# Side-chain changes in a nanobody designed against an oxidoreductase

The target is an oxidoreductase from a Rhodospirillaceae bacterium.

Target sequence: MTLIKDGAVADDAWTYLGDNDGPLGDRPVIIDFARWRSNDTDLAAHNGPLGIRMRSDQPPALIEPDLGRFDLVALEFPAIADGRSYSHARILRDRYGFRKDLRAVGDVIEDQMFFMARSGINEFELAEDRDTARAIAALSDFSVAYQAASDDLTPAYKLRHGSAID

Starting nanobody sequence: QVQLVESGGGLVQAGGSLRLSCTASGYTGIFDTMAWYRQAPGKERELVAAIDKNGEANYADSVKGRFTISRDNTKNTVSLQMDSLKPEDTAVYYCNAFLIDIEGDSAYMFWGQGTQVTVSS

Predicted structure:
Amino acid sequence: MTLIKDGAVADDAWTYLGDNDGPLGDRPVIIDFARWRSNDTDLAAHNGPLGIRMRSDQPPALIEPDLGRFDLVALEFPAIADGRSYSHARILRDRYGFRKDLRAVGDVIEDQMFFMARSGINEFELAEDRDTARAIAALSDFSVAYQAASDDLTPAYKLRHGSAID
Amino acid sequence: QVQLVESGGGLVQAGGSLRLSCTASGYTGIFDTMAWYRQAPGKERELVAAIDKNGEANYADSVKGRFTISRDNTKNTVSLQMDSLKPEDTAVYYCNAFLIDIEGDSAYMFWGQGTQVTVSS
């Protein structure tokens, strides 16, 4: 698996833990929503970076009260035709104001990464058999546009129309 | 039923120009993104240009300065003006529309049938 973060290959500091895996320590760990709900002793004692992995059938409203604890939300795309996590990313960014990392996981392919990024996703787990260079190329102009659109962007048609060109 | 129909493809000599057009029917709202992809024989389909509902456009490096994407939200039409065409631009060009439906808790990607662009040297 190759991690792409903000348009570039990055080292992945996060460790995915199963529901019965322990101890967490203070290291950066990603847990499933079921483990978050169980609120076990190891989880309650963890003071390090915490991420949560949400299935596409687990809407972000389930974690909205707790978003302050998470440094990363991983959104599963279980199949190409499952569009729910695009909607969840937009809710997390626009409605809930989550400004930390959103990661796409599961069936992540180069052709869809542009649209994932426009939904607010900035991290992508790419399978080893995917073309990393092609994936980065697809994101190059988009990462600039998304960062500039931190909710105060003037609509692009107004900027282009205000110029002398035409 | 959302349907995307492309037009404007054909045969052109290197250095020439073509204008592709695509109209979406079966949806009266505004798509989040409309785009053009292309696929040459034996290659993966690649994003050529995209334009959001506010008119902000993005381009592949290989076409910057030569291609211009535009959209008309009132007609749900996206166009690609292709100037200074090269033989390597030869491909099937596909129209694409992307919609995030917050209320329906989903997103949709729609594809046209494709239109052939052939650039002879």

All structures and binding effects described here are computed, not measured.

## 1. Asp32Lys/Asn58Ser/Asn96Tyr

What happens when the binder takes lysine at 32 in CDR1, serine at 58 in CDR2 and tyrosine at framework position 96 (numbering each chain sequentially)?

Result: Predicted binding is greatly reduced. The binder shifts, losing the salt bridges from its Asp32 to target Arg90 and its Asp52 to target Arg118. Lys32 and Tyr96 meet target Asp6, while Ser58 gives up target Phe114 and Asp141. Reversing the charge beside an arginine is a plausible cause, though not isolated. The starting design remains the incumbent.

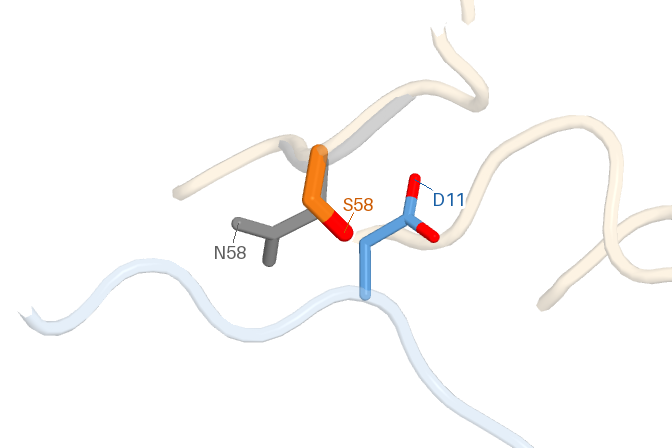
Asn58Ser is shown with the old binder overlaid on the new pose, the old side chain gray, the new one orange and target Asp11 blue. Dashes in these pictures mark polar contacts in a single prediction; only those that persist from model to model count as bonds in the text.

## 2. Phe98Val

How does valine compare with phenylalanine at position 98 of the binder's CDR3?

Result: The variant is far less likely to bind, by the model. Phe98 rests against target Tyr86 and Phe115, and with valine the binder cannot be placed reliably. A short, branched side chain probably cannot span these rings.

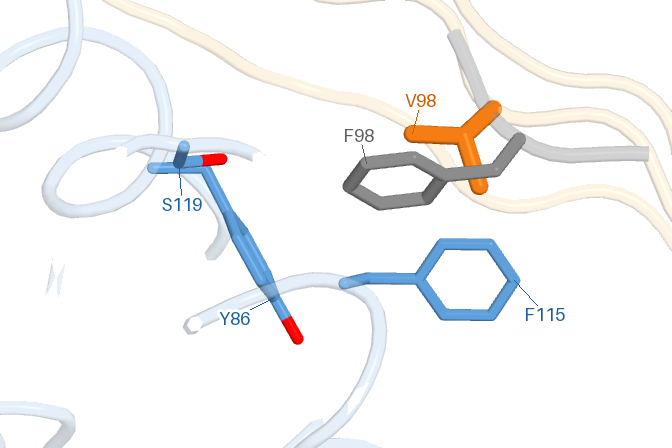
Phe98Val is shown with target Tyr86, Phe115 and Ser119.

## 3. Asn58Lys/Phe98Gly/Ala107Val

What follows from lysine in the binder's CDR2, together with glycine and valine in CDR3?

Result: Predicted affinity is much lower, and no dependable pose emerges. Glycine removes the same ring as the previous variant, which may be explanation enough. Lysine could also disturb contact with target Phe114 and Asp141, and valine could crowd target Gly83.

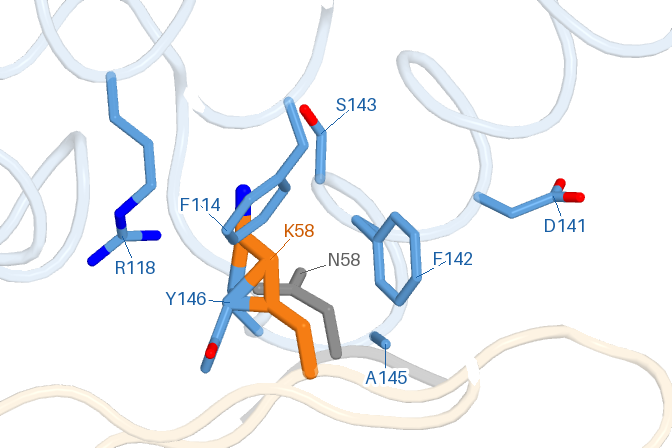
Asn58Lys appears with target Phe114, Arg118, Asp141 and Phe142.

## 4. Asp105Glu/Met109Phe

What do a longer acid at 105 and an aromatic ring at 109 do in the binder's CDR3?

Result: Predicted binding is greatly improved. Met109 touches target Phe115, whereas Phe109 reaches target Tyr86 too. Glu105 trades a hydrogen bond to target His88 for a backbone hydrogen bond to target Ser87 and contact with target Ile91. Binder Ser106 also engages target Arg84 and Ser87. Fuller aromatic packing and a better-seated loop may both contribute. This variant becomes the incumbent.

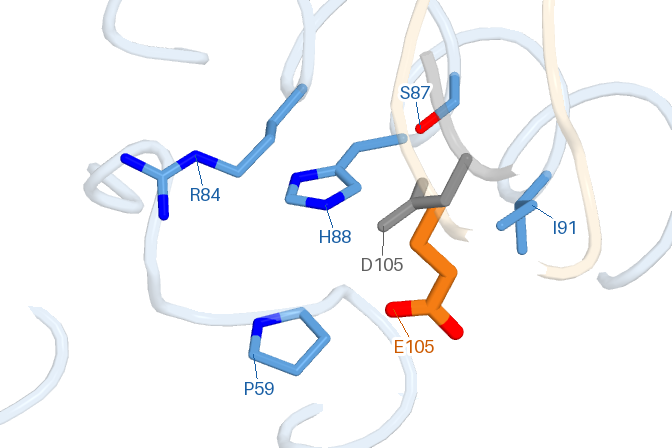
Asp105Glu is shown with target Arg84, Ser87, His88 and Ile91.

## 5. Asp101Phe

What is the effect of exchanging the binder's CDR3 aspartate at 101 for phenylalanine?

Result: Predicted binding is essentially unchanged. Asp101 only grazes target Ser87. In the variant, binder residues 101 and 102 gain backbone hydrogen bonds to that serine while 105 and 106 lose theirs, apparently an even trade. The change is not kept.

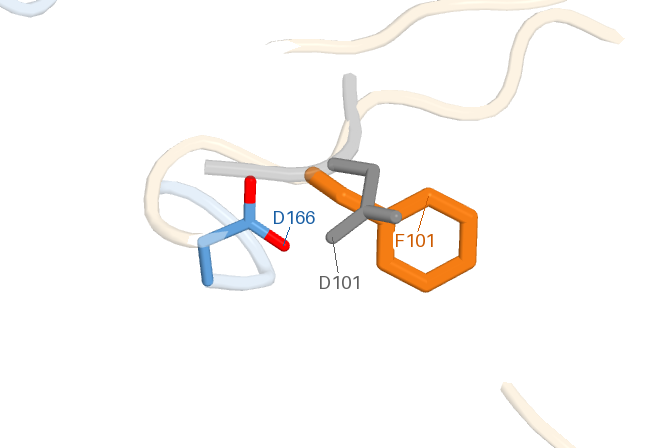
Asp101Phe is drawn with target Asp166.

## 6. Glu105Asp/Phe109Leu

How does the binder fare with aspartate back at 105 and leucine at 109 in CDR3?

Result: It is predicted to bind worse. Asp105 returns to target His88, and Leu109 touches target Phe115 but misses target Tyr86. These contacts resemble the starting design's, suggesting that the longer acid, the ring or both matter. The incumbent stands.

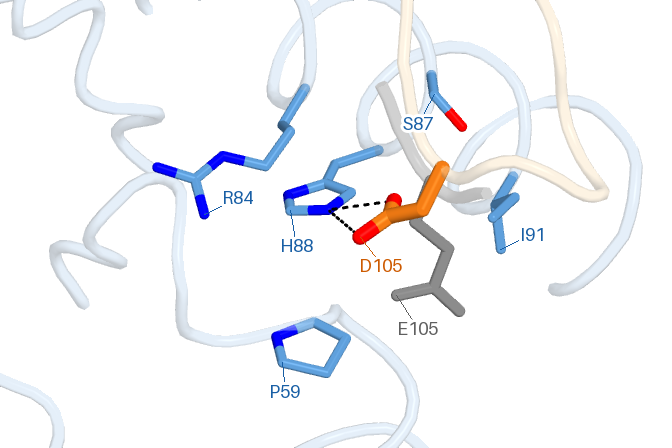
Glu105Asp is shown with target Arg84, Ser87, His88 and Ile91.

## 7. Phe98Asn

What does a polar amide do at the binder's CDR3 position 98?

Result: The predicted effect is negative. Asn98 keeps contact with target Phe115 but loses target Tyr86, and the binder moves, parting its Asp32 from target Arg90. As with valine, the missing aromatic surface is a likely cause. The penalty is milder than valine's, but the incumbents differ.

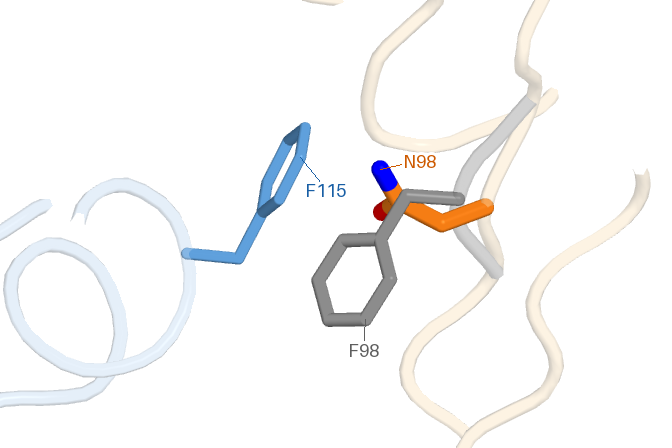
Phe98Asn appears with target Phe115, the old binder overlaid on the new pose.

## 8. Tyr59Leu/Asp101Val/Phe109Ala

What comes of aliphatic side chains at binder position 59 in CDR2 and positions 101 and 109 in CDR3?

Result: Predicted affinity is far lower. Positions 59 and 101 scarcely meet the target before or after. Ala109, however, loses target Tyr86 and Phe115, and the binder settles differently. Removing that ring is the likeliest cause, although the other changes cannot be excluded.

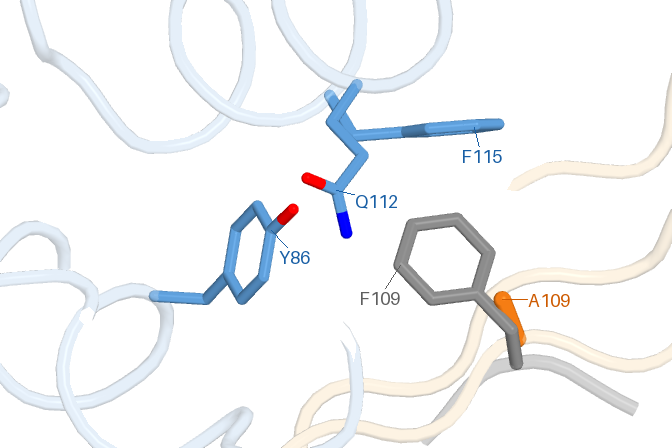
Phe109Ala is shown with target Tyr86, Gln112 and Phe115.

## 9. Tyr59Arg/Ala107Pro

How does the binder respond to arginine in CDR2 and proline in CDR3?

Result: By the model, it is much less likely to bind, and its placement is uncertain. In the incumbent, Ala107 lies against target Gly83 and Tyr86, hydrogen bonding backbone to backbone with the glycine. Proline lacks an amide hydrogen and constrains the backbone, so it may disrupt this pairing. The arginine's share is unknown.

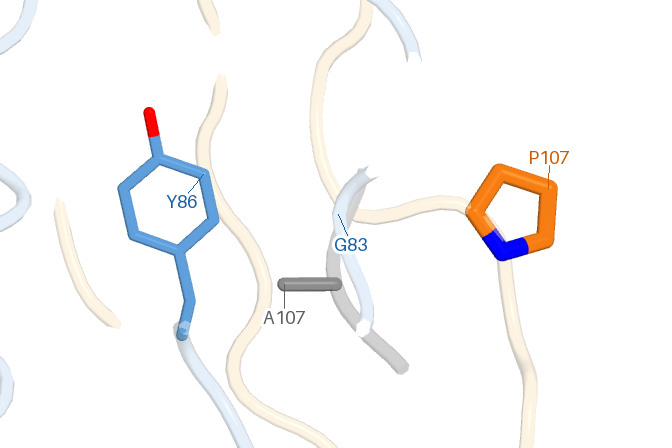
Ala107Pro appears with target Gly83 and Tyr86, the variant overlaid on the earlier pose.

## 10. Phe98Trp/Phe109Trp

What if the binder's CDR3 phenylalanines at 98 and 109 both become tryptophan?

Result: Predicted binding is reduced. Both larger rings still meet target Tyr86 and Phe115. Binder Ile100 gains contact with that tyrosine, while binder Ser106 loses its packing against target Arg84. The contacts do not clearly explain the decline.

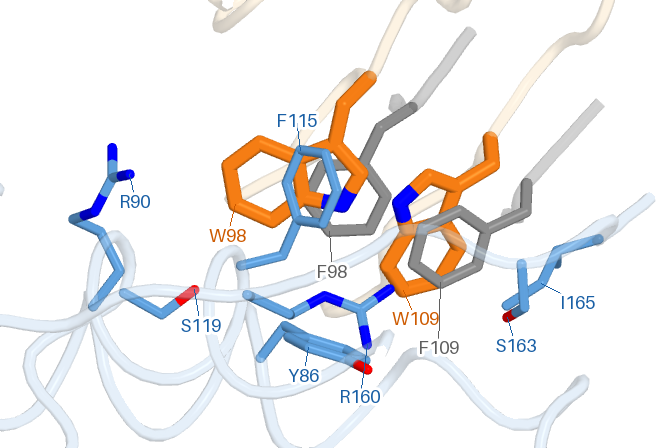
Phe98Trp/Phe109Trp is shown with target Tyr86, Arg90, Phe115 and Ser119.

## 11. Tyr59Leu/Ser106Asp/Ala107Leu

What happens with leucine in the binder's CDR2, plus neighbouring aspartate and leucine in CDR3?

Result: The variant is predicted to bind far worse, and no trustworthy complex is obtained. The incumbent's Ser106 and Ala107 run close along target Gly83, Arg84, Tyr86 and Ser87. Leucine may be too bulky at 107, consistent with the valine and proline variants, but each of these carries other changes.

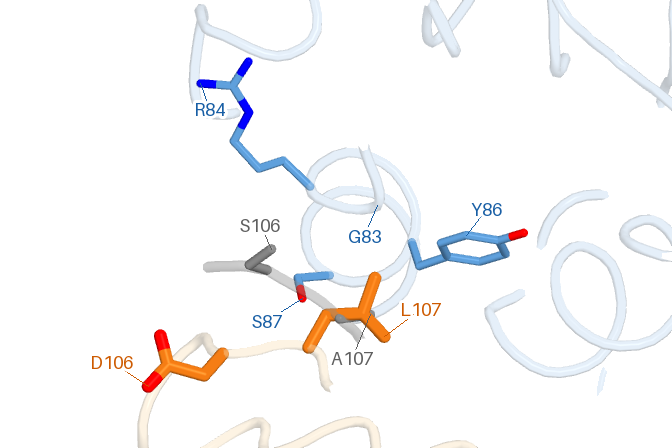
Ser106Asp/Ala107Leu is drawn with target Gly83, Arg84, Tyr86 and Ser87.

## 12. Phe109Tyr

What does adding a hydroxyl to the binder's CDR3 ring at 109 do?

Result: The predicted effect is strongly negative. Tyr109 leaves target Tyr86 and Phe115 to touch and hydrogen bond with target Gln112. Burying a hydroxyl without a partner is costly, so it may draw the ring out of its hydrophobic site. The new hydrogen bond apparently does not compensate.

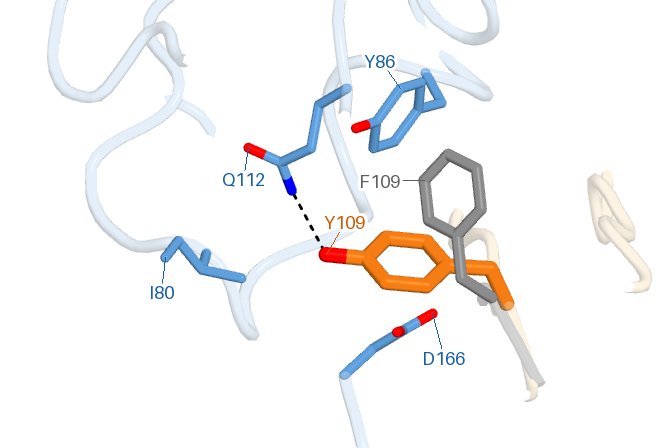
Phe109Tyr appears with target Ile80, Tyr86 and Gln112, the old binder overlaid on the new pose.

## 13. Thr33Arg

How does arginine compare with threonine at position 33 of the binder's CDR1?

Result: Predicted binding is sharply reduced, leaving no reliable pose. Thr33 sits against target Phe115, near target Phe114 and Arg118. A long, positive side chain probably crowds the rings and repels the target's arginine.

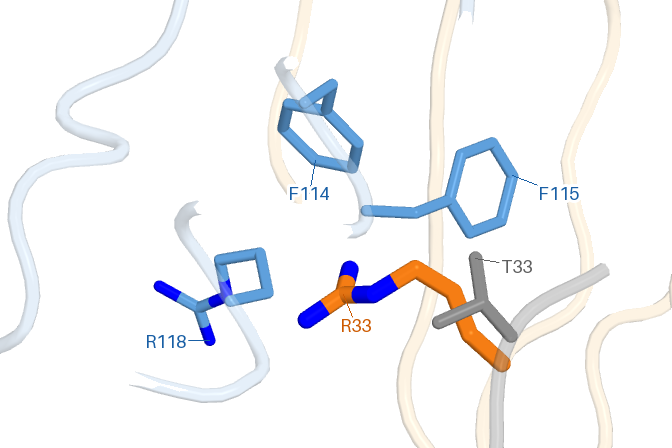
Thr33Arg is shown with target Phe114, Phe115 and Arg118.

## 14. Thr33Ile

How does isoleucine compare with threonine at the same binder position?

Result: Predicted affinity is higher. Ile33 keeps target Phe115 and adds target Phe114 and Arg118. The pose adjusts, and the binder's framework Leu47 leaves target Phe114 and Phe142, gaining a backbone hydrogen bond to target Asp111. Isoleucine retains threonine's branching but is wholly nonpolar, which seems to suit this aromatic patch. The change joins the incumbent.

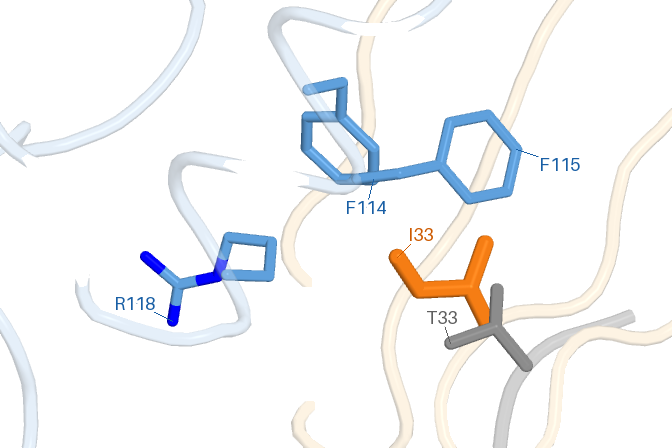
Thr33Ile is shown with target Phe114, Phe115 and Arg118.

## 15. Asp52Ala/Glu56Ile/Ser106Asn

What follows when two acids in the binder's CDR2 become nonpolar and its CDR3 serine becomes asparagine?

Result: The variant is predicted to bind better. Ala52 still touches target Arg118, though the salt bridge is gone. Ile56 settles against target Phe114, which Glu56 only brushes. Asn106 keeps serine's contacts and adds a hydrogen bond to the backbone of target Arg84. The new contacts may outweigh the lost bridge, but no single change can be credited. All three are kept.

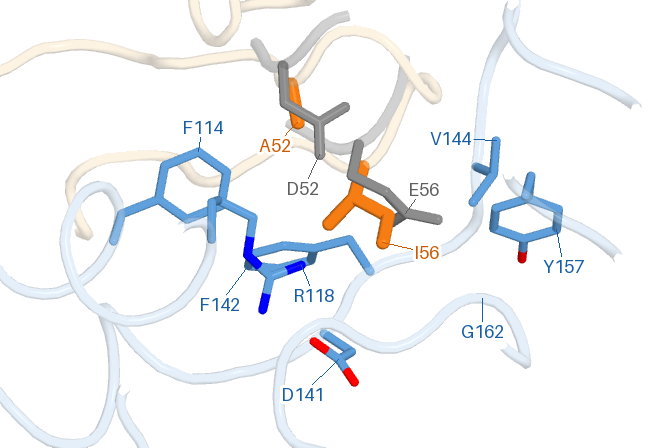
Asp52Ala/Glu56Ile is drawn with target Phe114, Arg118, Phe142 and Val144.

## The best design and what the target wants

Variant 15 is the best overall and is predicted to bind far better than the start. It carries Thr33Ile/Asp52Ala/Glu56Ile/Asp105Glu/Ser106Asn/Met109Phe, and its interface is modelled with confidence.

Final sequence: QVQLVESGGGLVQAGGSLRLSCTASGYTGIFDIMAWYRQAPGKERELVAAIAKNGIANYADSVKGRFTISRDNTKNTVSLQMDSLKPEDTAVYYCNAFLIDIEGENAYFFWGQGTQVTVSS

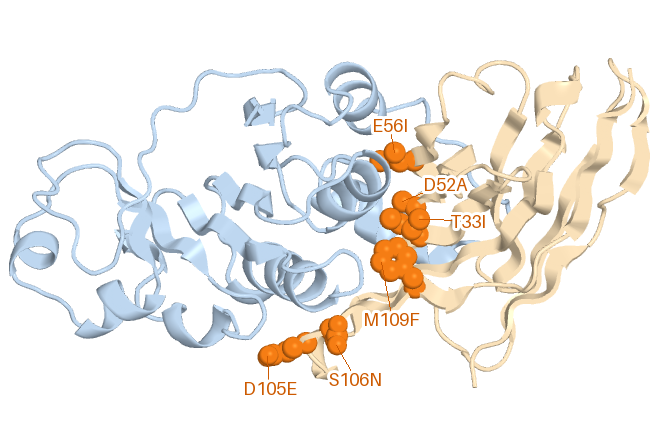
The final complex shows the target in pale blue and the binder in pale orange, with side chains that differ from the start as orange spheres.

The predictions favor phenylalanine at binder positions 98 and 109, against target Tyr86 and Phe115. Beside them, they favor nonpolar cover for target Phe114, from isoleucine at binder position 33 and perhaps 56.

Around this core, the favored binder keeps a small Ala107 paired with target Gly83, Asn106 and Glu105 making backbone hydrogen bonds to target Ser87, and Ile100 and Ile102 against target Arg90. Its Asp32 and Glu103 form salt bridges with target Arg90 and Arg95, respectively, whereas a bridge to target Arg118 appears dispensable.

The predictions argue against smaller side chains at binder position 98, tyrosine at 109 and arginine at 33. Less directly, because the changes come in combination, they also disfavor lysine at 32, larger residues or proline at 107, aliphatic residues at 109, and tryptophan at both 98 and 109.